Our target is MraZ, a bacterial transcriptional regulator, here from Verrucomicrobiota. The site we will look at is a set of strands with neighbouring loops and helices, where hydrophobic patches lie among charged side chains.

Here is the target: MSAALDQPDTVFTGRFRHGIDGSRRVMVPSKWRPKSGKSELTILPWPIGQQQYLLVLPPARWNILLERLNEMSLSDEEAAVVERVIGGSSAHLKLDKVGRLCLPEELTKIAGIKQEAVLVGRLNKFEIWSPDRFEDVNRGSEAVAAAAIKNLNL

And here is our starting minibinder, 91 residues long: MKKYTLKELLEKMDELREQMEEFFAVYERLQEEIYEKILEALSSGSSSEDIRKLYEEERALWKEYKPEKNAFLAEWDELEAQAEKAEEEEQ

The binder presents two helices to the site. Each variant is made from the best design so far, the current lead, and compared with it. All the structures and effects on binding come from a computer model's judgement of the interface, and none is measured.

## Variant 1: E28K

We begin on helix 1, reversing a charge with E28K, and predicted affinity decreases sharply. The glutamate rests against target F16 and P29 and hydrogen-bonds to both the backbone and side chain of S30. With lysine, the binder cannot be placed reliably, plausibly because an ammonium group cannot accept hydrogen bonds.

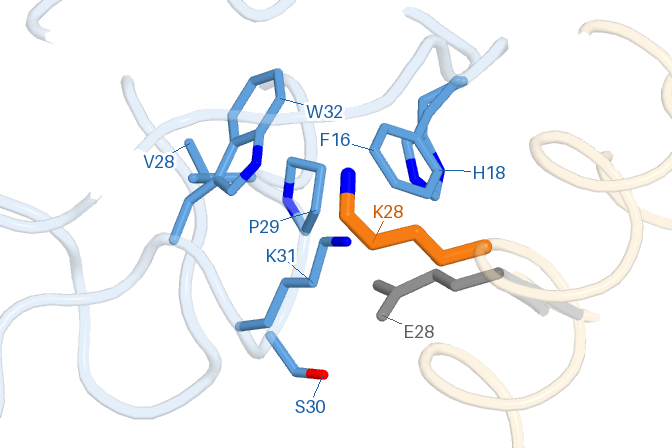
E28K overlaid on the earlier pose, with the old side chain gray, the new one orange, and target residues, including F16, P29 and S30, blue. Each close-up shows one of several predicted models, with close polar atoms joined by dashes; only those that persist from model to model count as bonds in the text.

## Variant 2: L73F

On helix 2, L73F leaves predicted affinity about the same. Leucine lies against target M27 and R100, and the larger ring also reaches V98. Elsewhere, binder Y55 and E58 trade packing for polar contacts. These changes bring no clear benefit, so leucine stays.

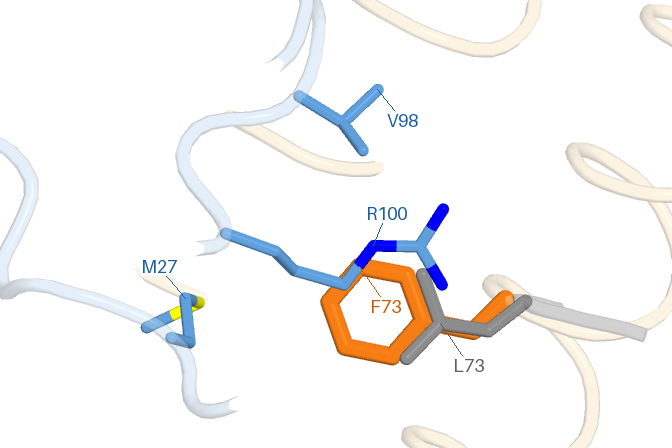
L73F beside target M27, V98 and R100.

## Variant 3: E28S

E28S gives a much poorer predicted binder, with no dependable bound structure. Serine can form hydrogen bonds, but it is uncharged and probably too short to replace glutamate at target S30.

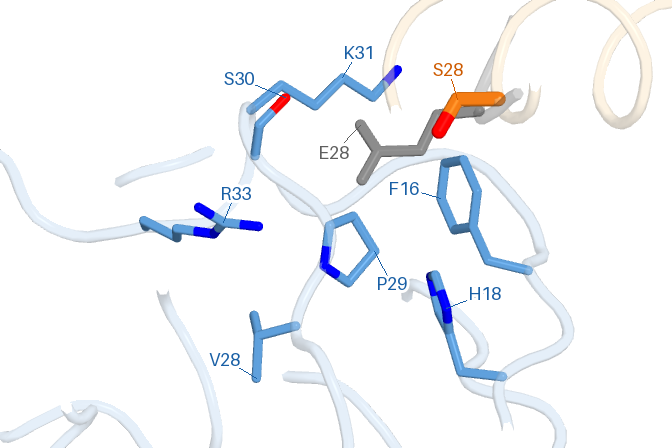
E28S overlaid on the earlier pose, near target F16, P29 and S30.

## Variant 4: L39H

Further along helix 1, L39H brings a predicted gain. Leucine sat against target R15, whereas histidine only grazes target E142. A polar ring may suit these charged surroundings better, though the contacts alone do not explain the gain. This becomes the current lead.

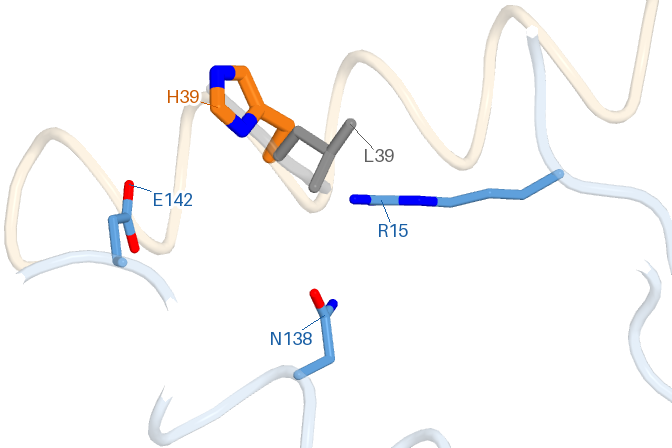
L39H with target R15, N138 and E142.

## Variant 5: L73N

L73N scores about level with the current lead and is not kept. Asparagine gives up most of leucine's contact with target M27 and R100, while binder F24 and E28 pick up contacts with target H18. So position 73 appears to tolerate both an aromatic ring and a small amide.

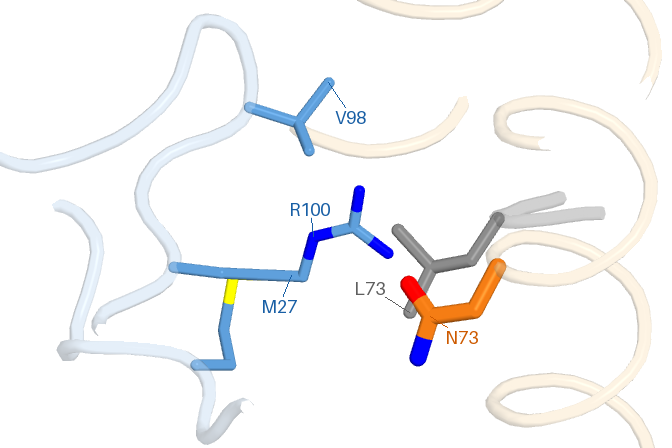
L73N near target M27, V98 and R100.

## Variant 6: E28H/Q31D

The helix 1 pair E28H/Q31D is predicted to weaken binding greatly. In the current lead, E28 holds target S30, while Q31 lies across target F16 and R17 and hydrogen-bonds to that arginine's backbone. Histidine lacks the carboxylate, and aspartate lacks glutamine's reach and hydrogen-bond donor. The variant's placement is uncertain, and we cannot divide the blame.

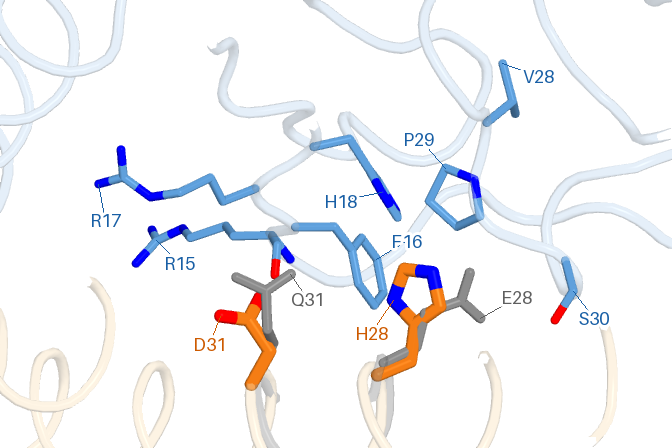
E28H/Q31D overlaid on the earlier pose, near target F16, R17 and S30.

## Variant 7: E28G

Now remove the side chain with E28G: the result is a large predicted loss, with no convincing docking. Glycine offers no side chain to target F16, P29 or S30, and it may also loosen helix 1.

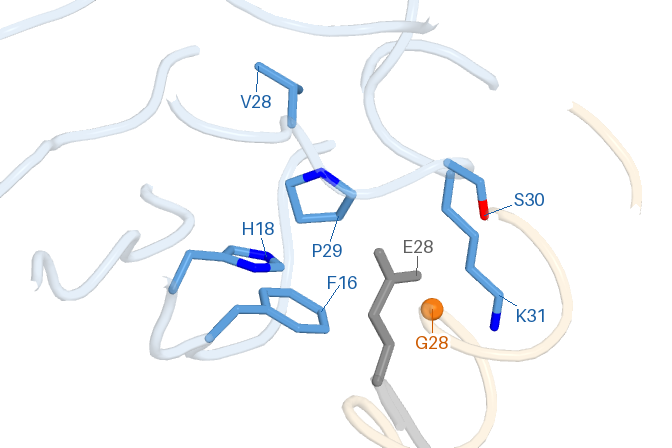
E28G facing target F16, P29 and S30.

## Variant 8: E58L

On helix 2, E58L scores far below the current lead. The glutamate lies along target R17 and forms a salt bridge with it, while the leucine variant finds no reliable position. Leucine could still offer packing, so the missing charge is the likely problem.

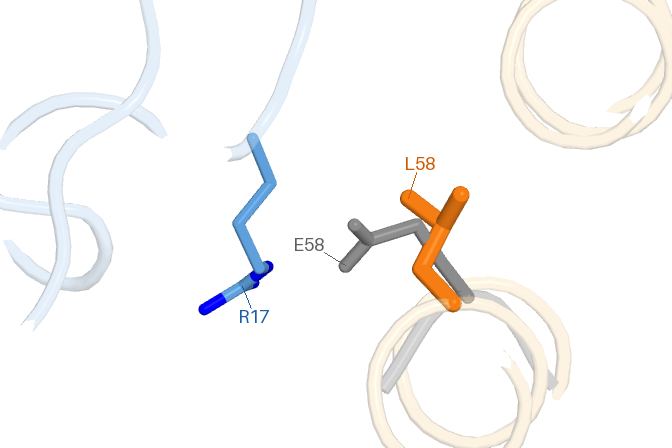
E58L overlaid on the earlier pose, beside target R17.

## Variant 9: R17I

Next comes the binder's own R17, on helix 1, where R17I gives a poorer predicted binder. Arginine just brushes target K97, and isoleucine brushes both K97 and V98. Such faint contacts do not explain the loss, though a beta-branched residue may suit the helix less well here.

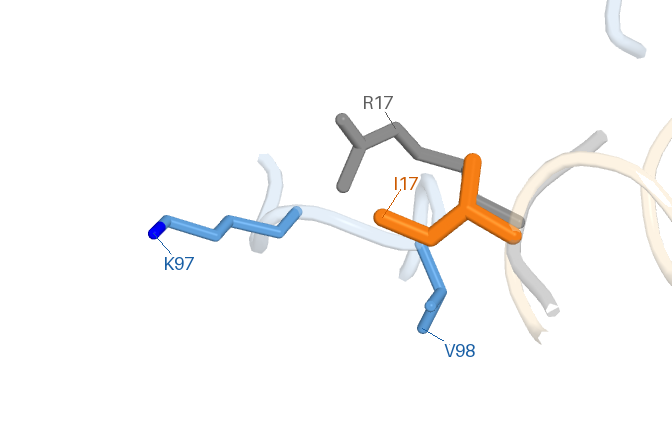
Binder R17I near target K97 and V98.

## Variant 10: Y55M

With Y55M on helix 2, predicted affinity decreases steeply. Tyrosine leans on target E135 and hydrogen-bonds to N138, both in a target helix. Methionine has neither the ring nor the hydroxyl, which may be why the modelled complex becomes uncertain.

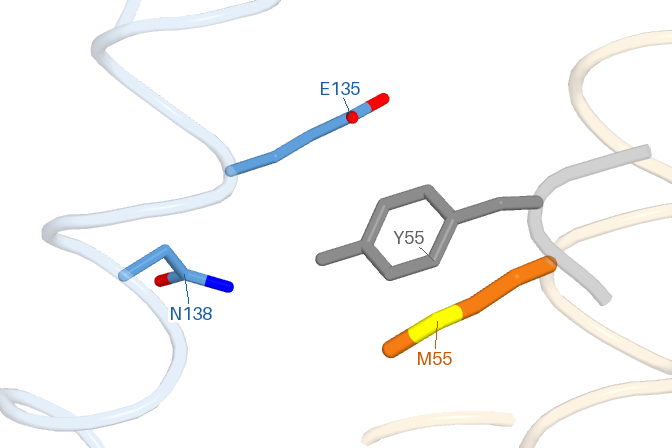
Y55M with target E135 and N138.

## Variant 11: W76L

Further along helix 2, W76L produces a large predicted loss. Tryptophan covers K97 and V98 in a target loop. We have no trustworthy contacts for leucine, but it is probably too small to cover the same surface.

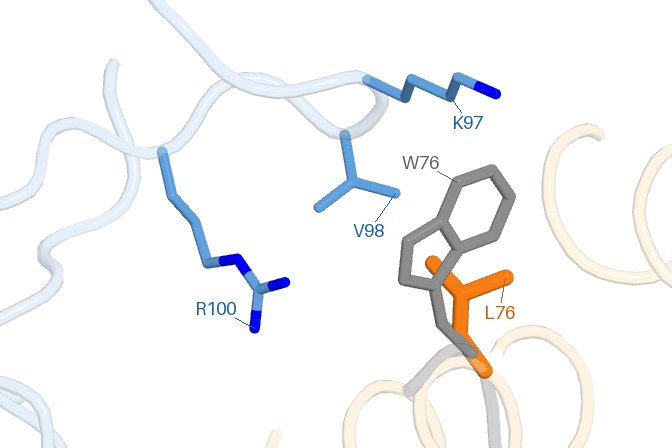
W76L beside target K97, V98 and R100.

## Variant 12: Q31F/R59H

Q31F/R59H edits both helices and scores far below the current lead, with no well-defined complex. Phenylalanine cannot reproduce glutamine's hydrogen bond to the backbone of target R17. Histidine at 59 may ease repulsion from that same arginine, but probably sacrifices a salt bridge with target E135. Either edit, or both, could be responsible.

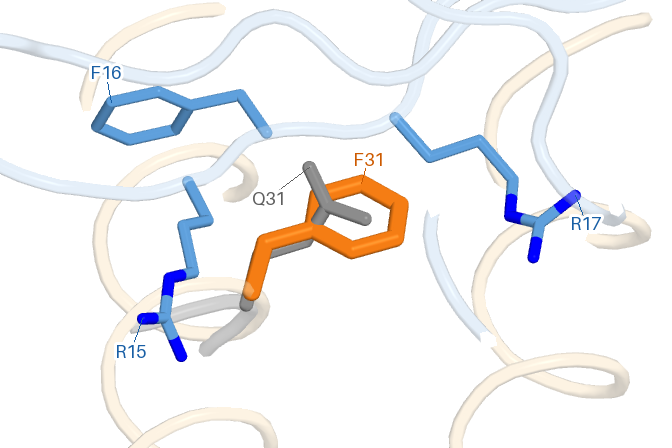
Q31F overlaid on the earlier pose, near target R15, F16 and R17.

## Variant 13: W62F

Put a smaller ring on helix 2 with W62F, and predicted affinity increases greatly. Both rings sit against target R17, H18, G19 and E116. Tryptophan's hydrogen bond to E116 disappears, while binder F24 gains packing against target H18. Perhaps the compact ring lets the helices settle better onto the strand, outweighing the lost bond. The current lead now carries L39H/W62F.

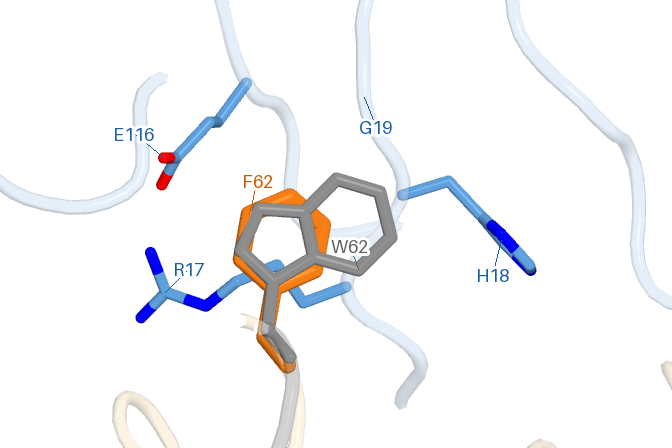
W62F against target R17, H18, G19 and E116.

## Variant 14: Y27Q/L42V

Back on helix 1, Y27Q/L42V is a far poorer predicted binder. Tyrosine hydrogen-bonded to the backbone of target R17 and pressed against H18, but glutamine hardly reaches either. Valine keeps leucine's contact with target E142 but loses N138, and binder F24 comes away from target H18. A looser hold on the strand is a plausible cause, although neither edit is tested alone.

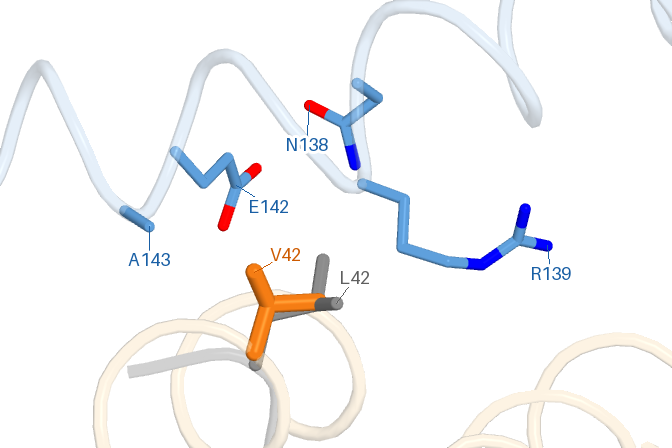
L42V with target N138, R139, E142 and A143.

## Variant 15: S43L/F72L

S43L/F72L makes essentially no difference to predicted affinity. On helix 1, serine skims target E142, and leucine adds only a light touch on A146. Position 72, on helix 2, has no lasting contact with the target in either form. Both seem peripheral, and neither edit is kept.

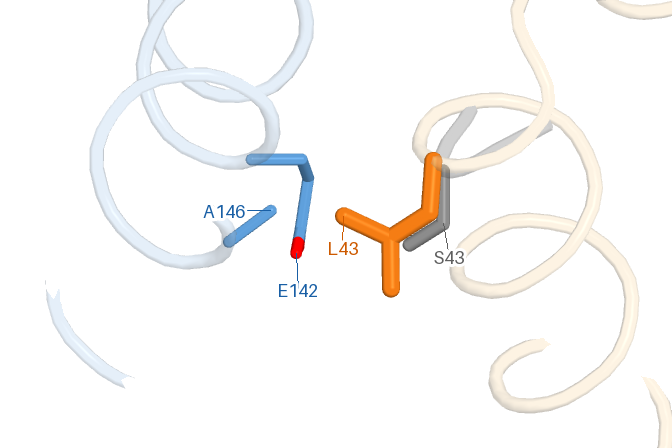
S43L near target E142 and A146.

## Variant 16: M20I/K69G

M20I/K69G is predicted to strengthen binding. On helix 1, isoleucine meets target V98 as methionine did. On helix 2, glycine removes a lysine that grazed target R17, H18 and G19, possibly relieving crowding or charge repulsion.

Elsewhere, binder E28 gains packing and a hydrogen bond with target H18. However, binder H39, L42 and Y55 lose contacts with the target helix, and binder D77 approaches the like-charged target D21. We cannot credit either edit alone, and both join the current lead.

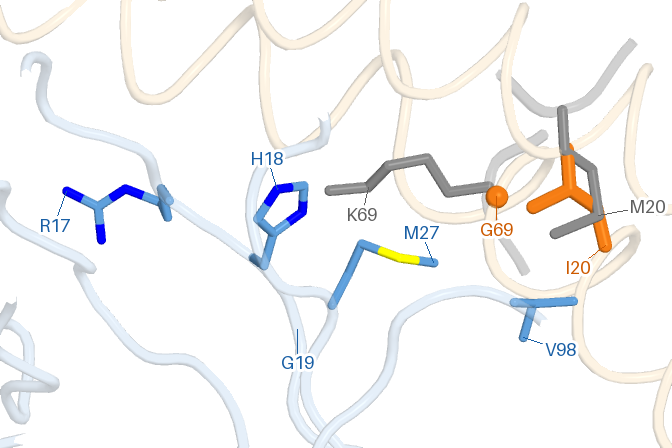
M20I/K69G with target R17, H18, G19, M27 and V98.

## Variant 17: E28K

In this new background, E28K scores far below the current lead. Lysine still lies against target F16 and P29, but the hydrogen bonds to H18 and S30 are gone. Binder E32 also loses its packing against target F16 and its salt bridge with K31. Packing alone apparently cannot replace the carboxylate, so glutamate stays.

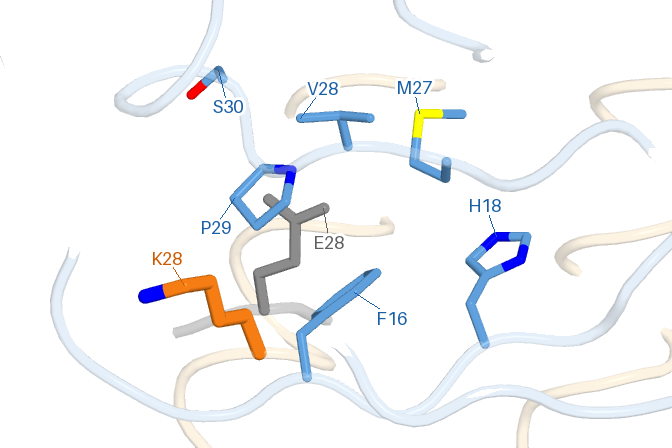
E28K among target F16, H18, P29 and S30.

## What the target wants

The best design overall is variant 16, which carries M20I/L39H/W62F/K69G. It is a far better predicted binder than the start, and its interface is modelled with confidence.

Here is its sequence: MKKYTLKELLEKMDELREQIEEFFAVYERLQEEIYEKIHEALSSGSSSEDIRKLYEEERALFKEYKPEGNAFLAEWDELEAQAEKAEEEEQ

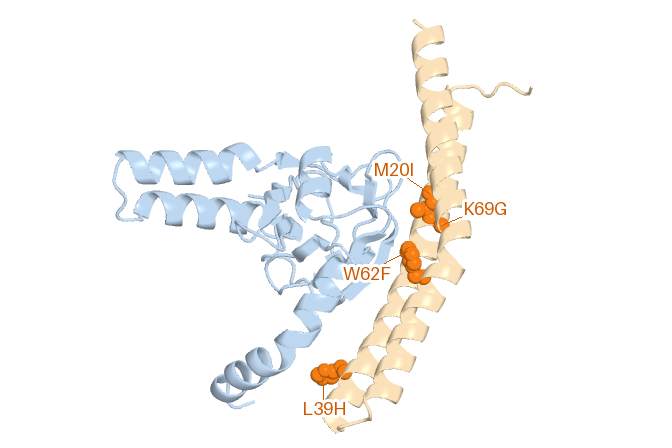
The whole final complex, with the target pale blue, the binder pale orange and side chains that differ from the start as orange spheres.

So what should we take away? The predictions most consistently favor glutamate at binder position 28, accepting hydrogen bonds around target S30. They also favor an acid at 58 opposite target R17, tyrosine at 55 reaching target N138, and a broad aromatic at 76 over target K97 and V98. At 62, they strongly prefer phenylalanine to tryptophan.

Binder Y27 and Q31 hydrogen-bond to the target strand's backbone and look worth keeping, though that evidence comes from paired edits. Histidine is favored over leucine at 39, as is isoleucine at 20 together with glycine at 69. Positions 43, 72 and 73 tolerate the changes tried.

The predictions argue against removing the charge at 28 or 58, replacing the rings at 55 or 76 with aliphatic side chains, or putting isoleucine at binder position 17. Overall, they favor well-placed acids and hydrogen bonds, supported by aromatic rings sized to the surface they cover.